# Shaping a nanobody against a clostridial ferredoxin domain

Target, a 4Fe-4S ferredoxin-type domain-containing protein from Clostridia: MVIIDNNYCKGCFLCMHYCPKKIIDKSTNINGKGYAVPYIANPEECSNCKTCELICPELAITVEEGDN

Starting nanobody (VHH): QVQLQESGGGLVQAGGSLRLSCAASGRTESVFMMGWFRQAPGKEREFVAAILLDIGMTKYVDSVKGRFTISRDNSKNTVYLEMNSLKPEDTAVYYCGADDLRYPPSYNYGGYAYWGQGTQVTVSS

A model of the two together, with the target as the first chain:
Amino acid sequence: MVIIDNNYCKGCFLCMHYCPKKIIDKSTNINGKGYAVPYIANPEECSNCKTCELICPELAITVEEGDN
Amino acid sequence: QVQLQESGGGLVQAGGSLRLSCAASGRTESVFMMGWFRQAPGKEREFVAAILLDIGMTKYVDSVKGRFTISRDNSKNTVYLEMNSLKPEDTAVYYCGADDLRYPPSYNYGGYAYWGQGTQVTVSS
């Protein structure tokens, strides 16, 4: 399961760019600091590779094993 | 690349109104979001308002809600900030910013890749 803390996100979308399953997309939300934020479009396709967690410069993403 | 040009700043009395404009030019097809930030002397640049250009969804900092309105005119590649009920604490240089989803930054601070030169807003008491 991929958890994105939108309060820390600064909208660089590196997670979207580098996801090998391409399941991260731009959302319809802007956080309180003025950044557009991502969301997980197809969580069931996640391979738990943790690339999004590791690439996020703001440490806003956590990948937990378990239900999608 | 994208270039941003702000206009509409000036001096107004408290309670007054101003309308800022930010015209985007260049390769604007990769711009997903535009926003307004402001910086008062001795302070960090702070978020004011932003808009998603495709759907028009908006966000405001709490201190301007109900007083400021961000809007867009996609046919002119322009966003506006209508500022009403201005207060002296709104005095700042206002900057327009835009993202670039085609070439996301690999580095640091935020998805705002382009900035305008800024326009001064001064609200006298």
């Amino acid at each position: 399961m991929v958890i994105i803390d939108n309060n820390y996100c600064k909208g660089c979308f590196l997670c979207m760019h580098y996801c090998p399953k391409k399941i991260i997309d731009k959302s319809t939300n802007i956080n309180g600091k003025g950044y557009a934020v991502p969301y997980i479009a197809n969580p069931e396709e996640c391979s738990n590779c943790k690339t999004c967690e590791l690439i996020c410069p703001e440490l806003a993403i956590t990948v937990e094993e378990g239900d999608n | 690349q994208v270039q941003l040009q702000e206009s509409g700043g000036g001096l107004v009395q408290a309670g007054g109104s101003l309308r800022l404009s930010c015209a985007a030019s260049g390769r604007t097809e990769s711009v997903f979001m535009m926003g307004w930030f402001r910086q008062a002397p001795g302070k960090e640049r702070e978020f004011v308002a932003a808009i998603l250009l495709d759907i028009g969804m908006t966000k405001y900092v709490d201190s301007v809600k109900g007083r400021f309105t961000i809007s867009r005119d996609n046919s002119k590649n322009t966003v506006y900030l209508e500022m009403n009920s201005l207060k002296p604490e709104d005095t700042a240089v206002y900057y327009c910013g835009a993202d670039d989803l085609r070439y996301p930054p690999s580095y640091n601070y935020g998805g705002y890749a382009y900035w305008g030169q800024g326009t001064q807003v001064t609200v006298s008491s």

The target site consists mostly of loops, K10–F13, S27–A36 and P57, along with helical L14, M16 and H17 and the strand residue K26. The nanobody meets it with all three CDRs and framework residue F47. Numbering runs sequentially along each chain rather than by an antibody scheme.

Every structure and binding outcome here comes from computation, not experiment. Each design is built from, and compared with, the incumbent, the best design so far.

## CDR3 and the end of CDR2

What happens with L101→V in CDR3?

Result: The mutation is predicted to impair binding. Leucine rests against target F13 and K26, while the valine design cannot be placed reliably. The shorter side chain may fail to reach them. The starting design remains the incumbent.

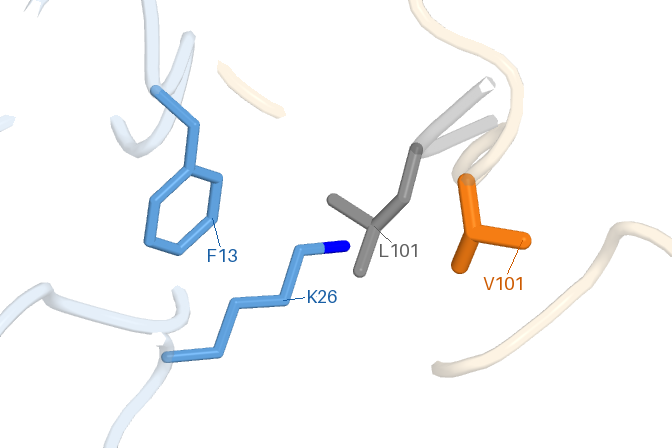
L101→V beside target F13 and K26, with the old side chain gray, the new one orange and target residues blue. Each close-up shows one of several predicted models, with close polar atoms joined by dashes; the description keeps to bonds found in a majority of the models.

How does P105→D, further along CDR3, fare?

Result: The predicted effect is strongly negative. Proline lies against target C12, and no dependable pose emerges with aspartate. Trading a rigid, nonpolar ring for a charge could both loosen the loop and spoil that contact.

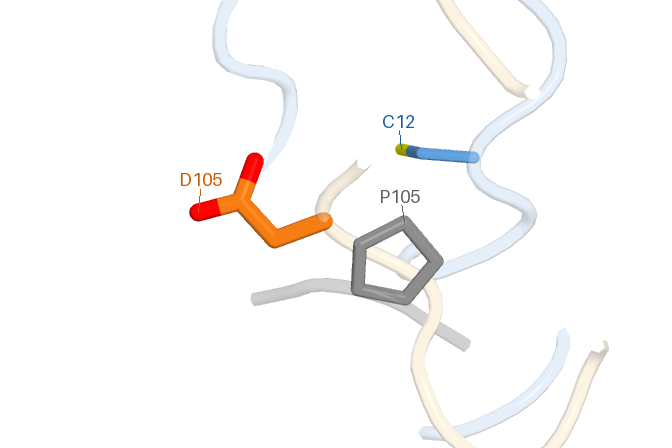
P105→D near target C12.

What about K59→R in CDR2 together with R102→D in CDR3?

Result: The pair is predicted to improve binding and is carried forward. Like lysine, R59 contacts target I30 and N31, but it adds a hydrogen bond to the I30 backbone. Position 102 has no lasting target contact with either side chain, although its charge reverses. This design cannot separate the two contributions.

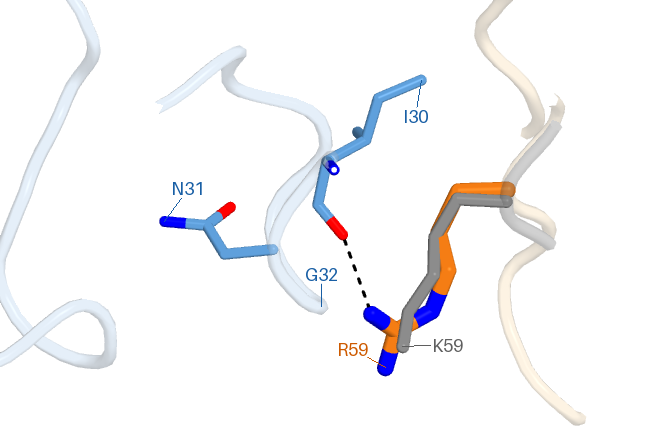
K59→R with target I30, N31 and G32.

What does G110→D do in CDR3?

Result: It is expected to help, and this design becomes the incumbent. Glycine only grazes target K10 and Y35, whereas aspartate sits against Y35 and hydrogen-bonds to it. A carboxylate is a natural partner for a tyrosine hydroxyl. Elsewhere, binder M57 gains contact with target N29 and I30, and binder Y109 with target L14.

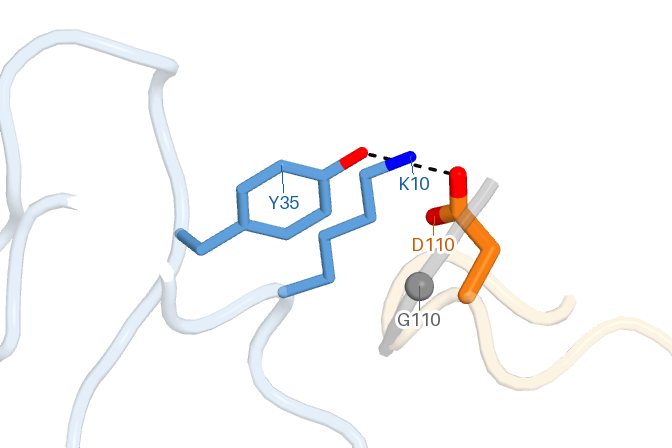
G110→D with target K10 and Y35.

How does D99→M, near the base of CDR3, compare?

Result: The predicted effect is negative. Aspartate has no persistent target contact, while methionine reaches target G11, Y35 and A36. Binder F32 and M33 gain contacts too, but binder M57 loses target N29 and I30, and binder R59 loses N31. The added bulk may shift the nanobody at CDR2's expense, so D99 stays.

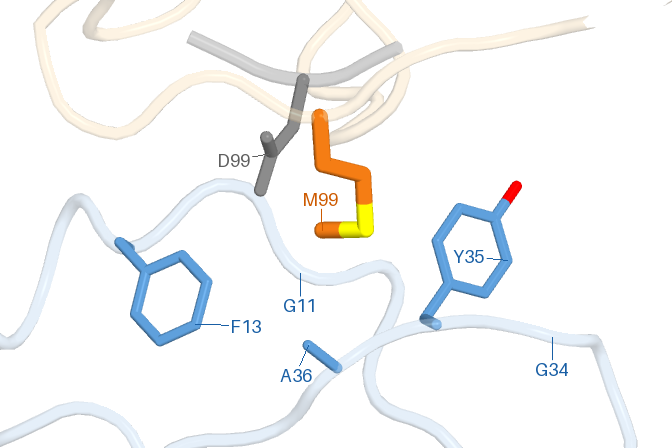
D99→M among target G11, F13, G34, Y35 and A36.

## Around the target's T28–A36 loop

What follows from L52→M in CDR2?

Result: Binding is predicted to suffer greatly. Methionine keeps leucine's contacts with target T28 and I30 and extends to A36, while binder M33 picks up I30. However, binder M57 leaves target N29 and binder R59 leaves N31. The side chain's shape may matter more here than its reach.

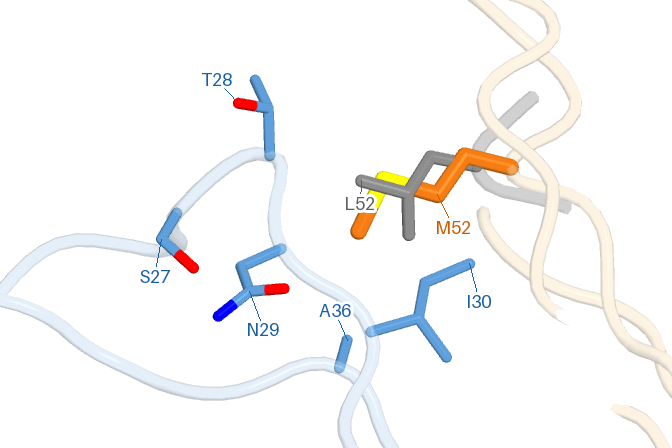
L52→M beside target S27–I30 and A36.

And M33→V in CDR1?

Result: The predicted effect is positive, making this the new incumbent. Methionine touches target Y35 and A36, valine only A36, and binder R59 loses target N31. The contacts alone do not explain the gain, though a compact, less flexible side chain may fit this space more easily.

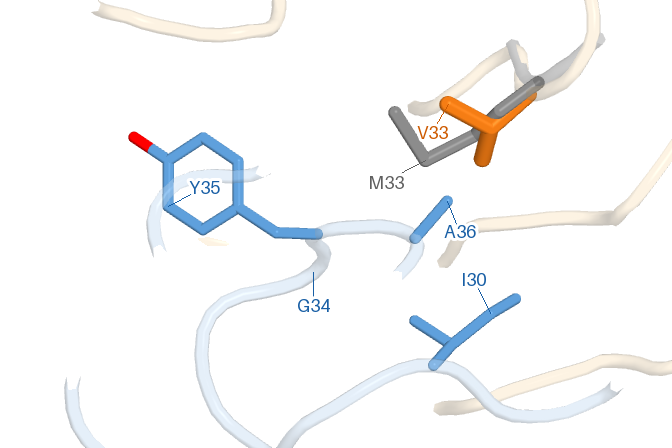
M33→V with target I30, G34, Y35 and A36.

What if CDR3 returns to glycine through D110→G?

Result: The reversal is expected to hurt badly. The hydrogen bond and close contact with target Y35 vanish, leaving glycine to skim K10 and C12. Binder P104 loses target L14 and H17, and binder P105 moves from target C12 to L14. D110, which is retained, appears to steady the surrounding loop as well as engage Y35.

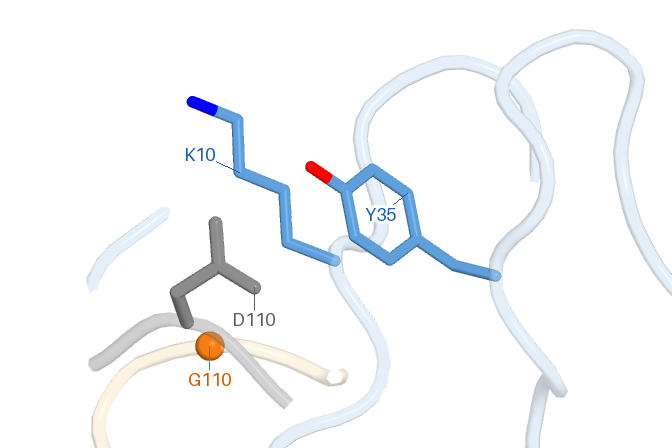
D110→G with target K10 and Y35.

What comes of F32→Y in CDR1?

Result: Predicted binding is essentially unchanged. Tyrosine preserves the contacts with target K26 and A36 and adds a hydrogen bond to the S27 backbone. That bond may only repay the cost of taking the hydroxyl out of water. The incumbent keeps F32.

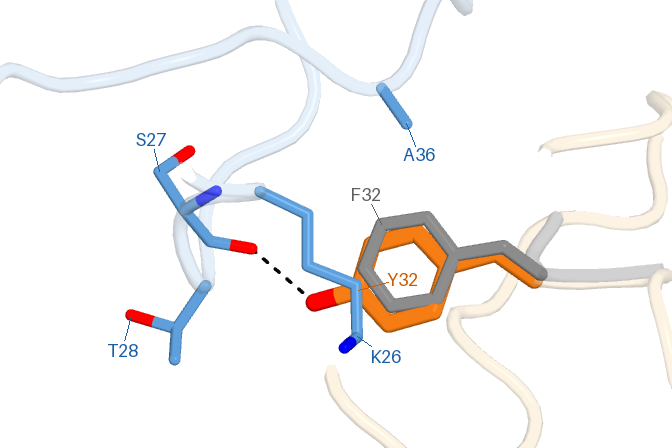
F32→Y beside target K26, S27, T28 and A36.

How does L52→M behave with V33 in place?

Result: It is again predicted to impair binding, though less severely. Methionine adds target N29 to the T28 and I30 contacts, but binder M57 loses both N29 and I30. The longer side chain seems to displace a neighbor.

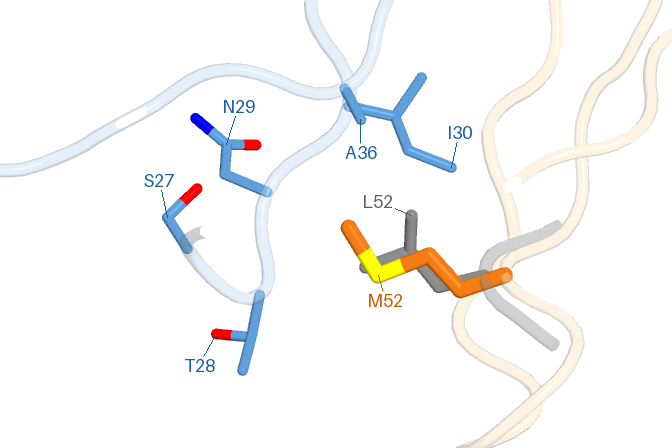
L52→M alongside target S27–I30 and A36.

What about the adjacent CDR2 mutation I51→L?

Result: The predicted effect is sharply negative. Both isomers merely brush target I30, so the changes lie elsewhere. Binder M57 loses target N29, and binder P104 and Y109 lose target L14. Binder D54 gains a salt bridge to target K26, and binder L101 and P105 reach target M16 and L14, respectively, without rescuing the design. I51 may support the nanobody's own structure.

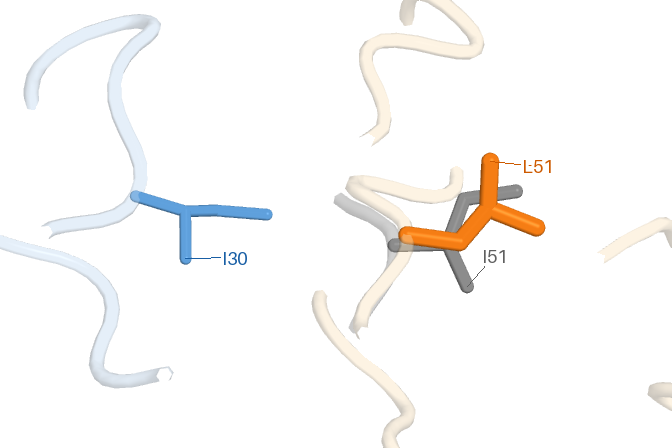
I51→L near target I30.

## The ring side chains of CDR3 and CDR1

How does Y109→H fare in CDR3?

Result: The predicted effect is neutral, and the incumbent stands. Tyrosine spans target L14 and P57, while histidine keeps only P57. A smaller aromatic ring seems sufficient, and the L14 contact dispensable.

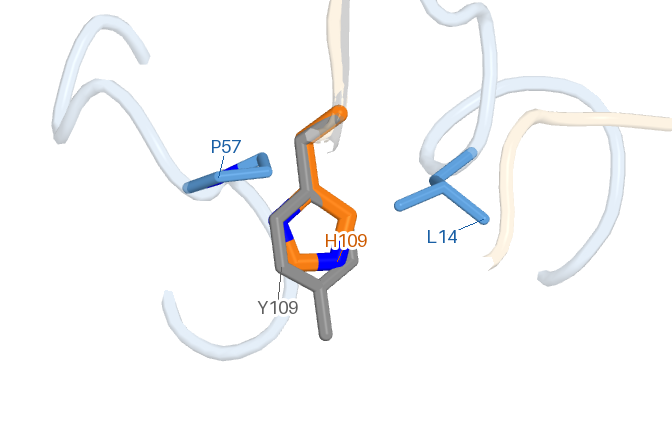
Y109→H with target L14 and P57.

What happens when F32→H in CDR1 is combined with R59→K in CDR2?

Result: Together they are expected neither to help nor to hurt. H32 holds target K26 but loses A36, and K59 touches target I30 without the backbone hydrogen bond. Binder D54 forms a salt bridge with target K26 as binder L101 leaves it. These changes may offset one another or each matter little. Neither mutation is kept.

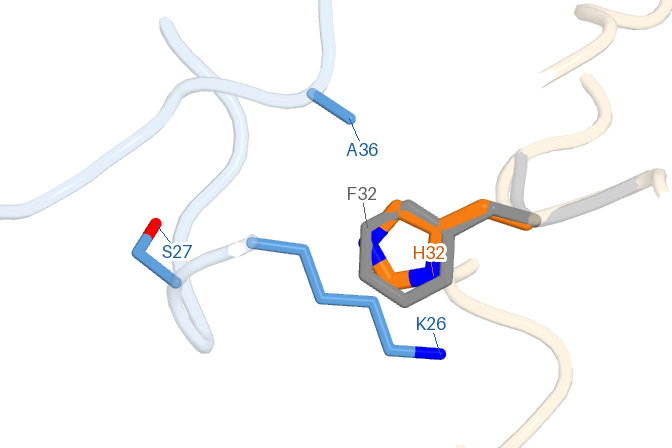
F32→H with target K26, S27 and A36.

## CDR2 and target I30

What does L52→Y do?

Result: It is predicted to impair binding severely. Leucine nestles against target T28 and I30, but the tyrosine design yields no trustworthy placement. A large, rigid ring probably cannot fit the same space.

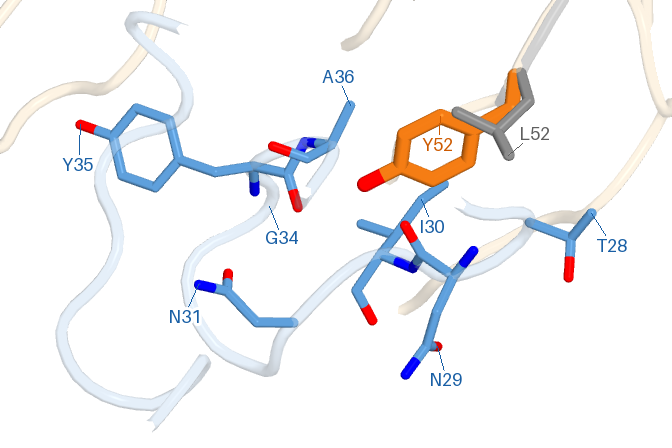
L52→Y overlaid on the incumbent's pose, with target T28–N31 and G34–A36.

And L52→V, a smaller side chain?

Result: The predicted effect is strongly negative. Valine still touches target T28 and I30, and binder F32 gains target S27, but binder M57 loses target N29 and I30. With longer, bulkier and shorter replacements all faring worse, leucine's particular shape appears to suit this spot.

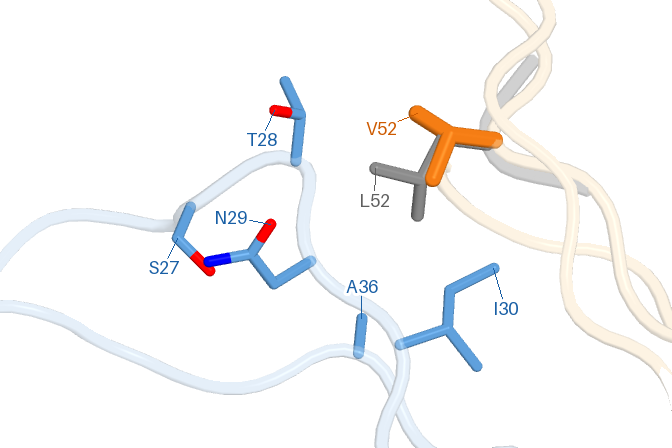
L52→V beside target S27–I30 and A36.

What does R59→K do by itself?

Result: Predicted binding holds about level, so R59 stays. Lysine gives up the hydrogen bond to the target I30 backbone but contacts I30 and N31. That bond evidently matters little in this background, hinting that R102→D contributed to the earlier paired gain, although it is never tested alone.

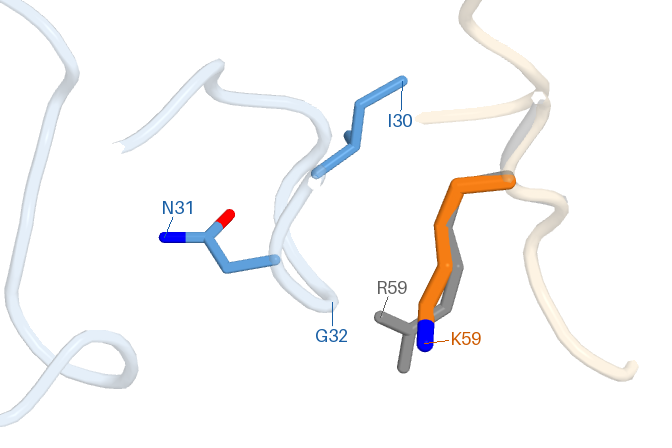
R59→K with target I30, N31 and G32.

How does I51→T compare?

Result: This mutation is expected to hurt. Threonine, like isoleucine, makes only glancing contact with target I30, so the contacts offer no explanation. Leucine keeps isoleucine's nonpolar character and threonine its branching near the backbone, and the position may need both.

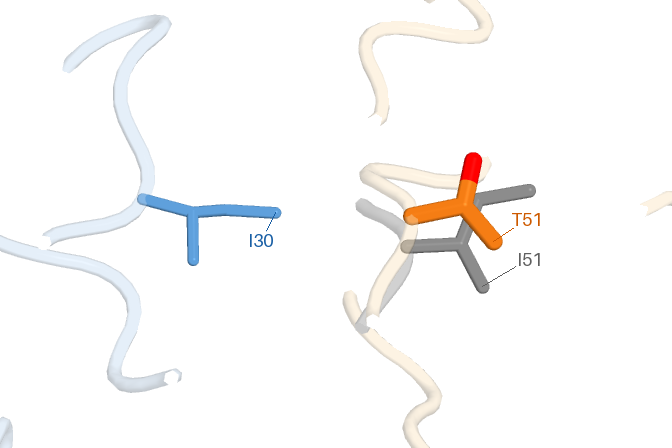
I51→T near target I30.

## Beside target A36 and P57

What follows from V33→W in CDR1?

Result: A large loss of binding is predicted. Valine sits against target A36, whereas the tryptophan design has no well-defined pose. Together with valine's advantage over methionine, this suggests a space with little room for bulk.

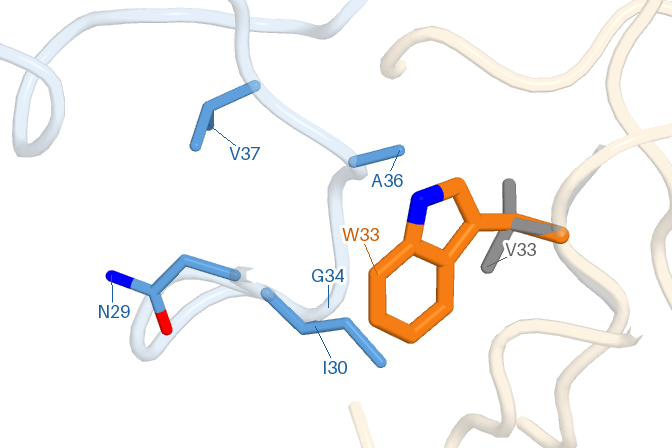
V33→W overlaid on the incumbent's pose, with target N29, I30, G34, A36 and V37.

What about Y109→P in CDR3?

Result: The mutation is expected to hurt substantially. Tyrosine lies against target L14 and P57, but the proline design cannot be positioned with confidence. Since histidine is tolerated, the trouble may be the missing aromatic ring or proline's restriction of the backbone next to D110.

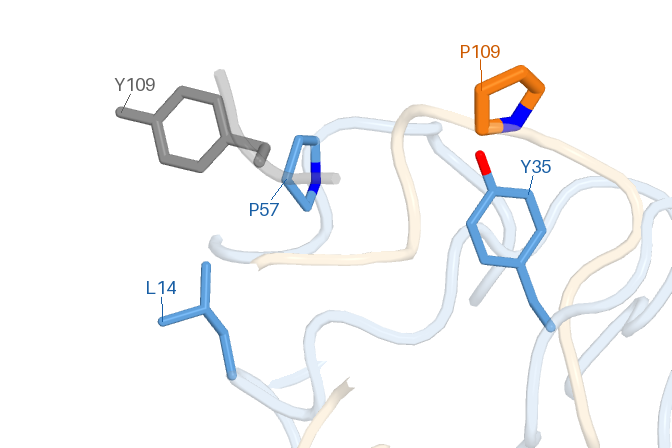
Y109→P overlaid on the incumbent's pose, with target L14, Y35 and P57.

## The assembled interface

The best design overall carries M33→V, K59→R, R102→D and G110→D. It is predicted to bind far better than the starting nanobody, and its interface is modelled with confidence.

Its sequence: QVQLQESGGGLVQAGGSLRLSCAASGRTESVFVMGWFRQAPGKEREFVAAILLDIGMTRYVDSVKGRFTISRDNSKNTVYLEMNSLKPEDTAVYYCGADDLDYPPSYNYDGYAYWGQGTQVTVSS

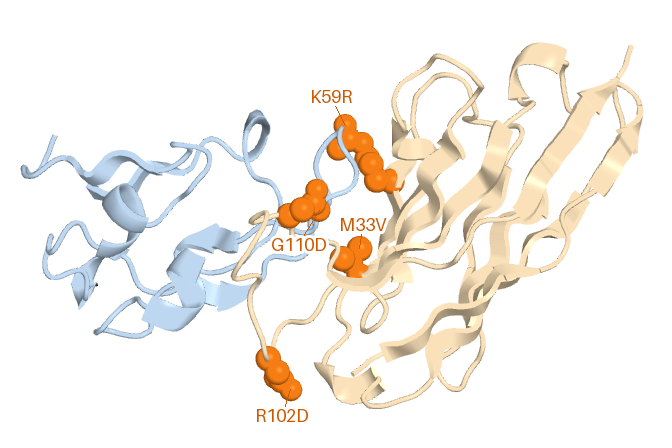
The whole final complex, with the target pale blue, the binder pale orange and side chains that differ from the start as orange spheres.

The predictions favor a binder that engages target Y35 through an aspartate at 110, the best-supported mutation because it is tested in both directions. Beside it, binder G111 forms a backbone hydrogen bond with target K10, and binder Y112 lies against target G34 and Y35 while hydrogen-bonding to the G34 backbone. Framework F47 covers target G32–G34. These three binder positions are never varied, so their tolerance is unknown.

Elsewhere, the predictions favor closely fitted nonpolar side chains: leucine at 52 against target T28 and I30, flanked by binder A50, I55 and M57; a compact valine at 33 against target A36; leucine at 101 against target F13 and K26; and proline at 105 against target C12. Isoleucine at 51 and aspartate at 99 are worth keeping despite little direct contact. There is more freedom at 32 and 109, where more than one aromatic ring serves, and at 59, which accepts arginine or lysine.

The changes to avoid are bulk at 33, methionine at 99, reshaping at 51 or 52, valine at 101, aspartate at 105, proline at 109 and glycine at 110. An extra contact is not enough to improve predicted binding, especially when it comes with binder M57 pulling away from target N29.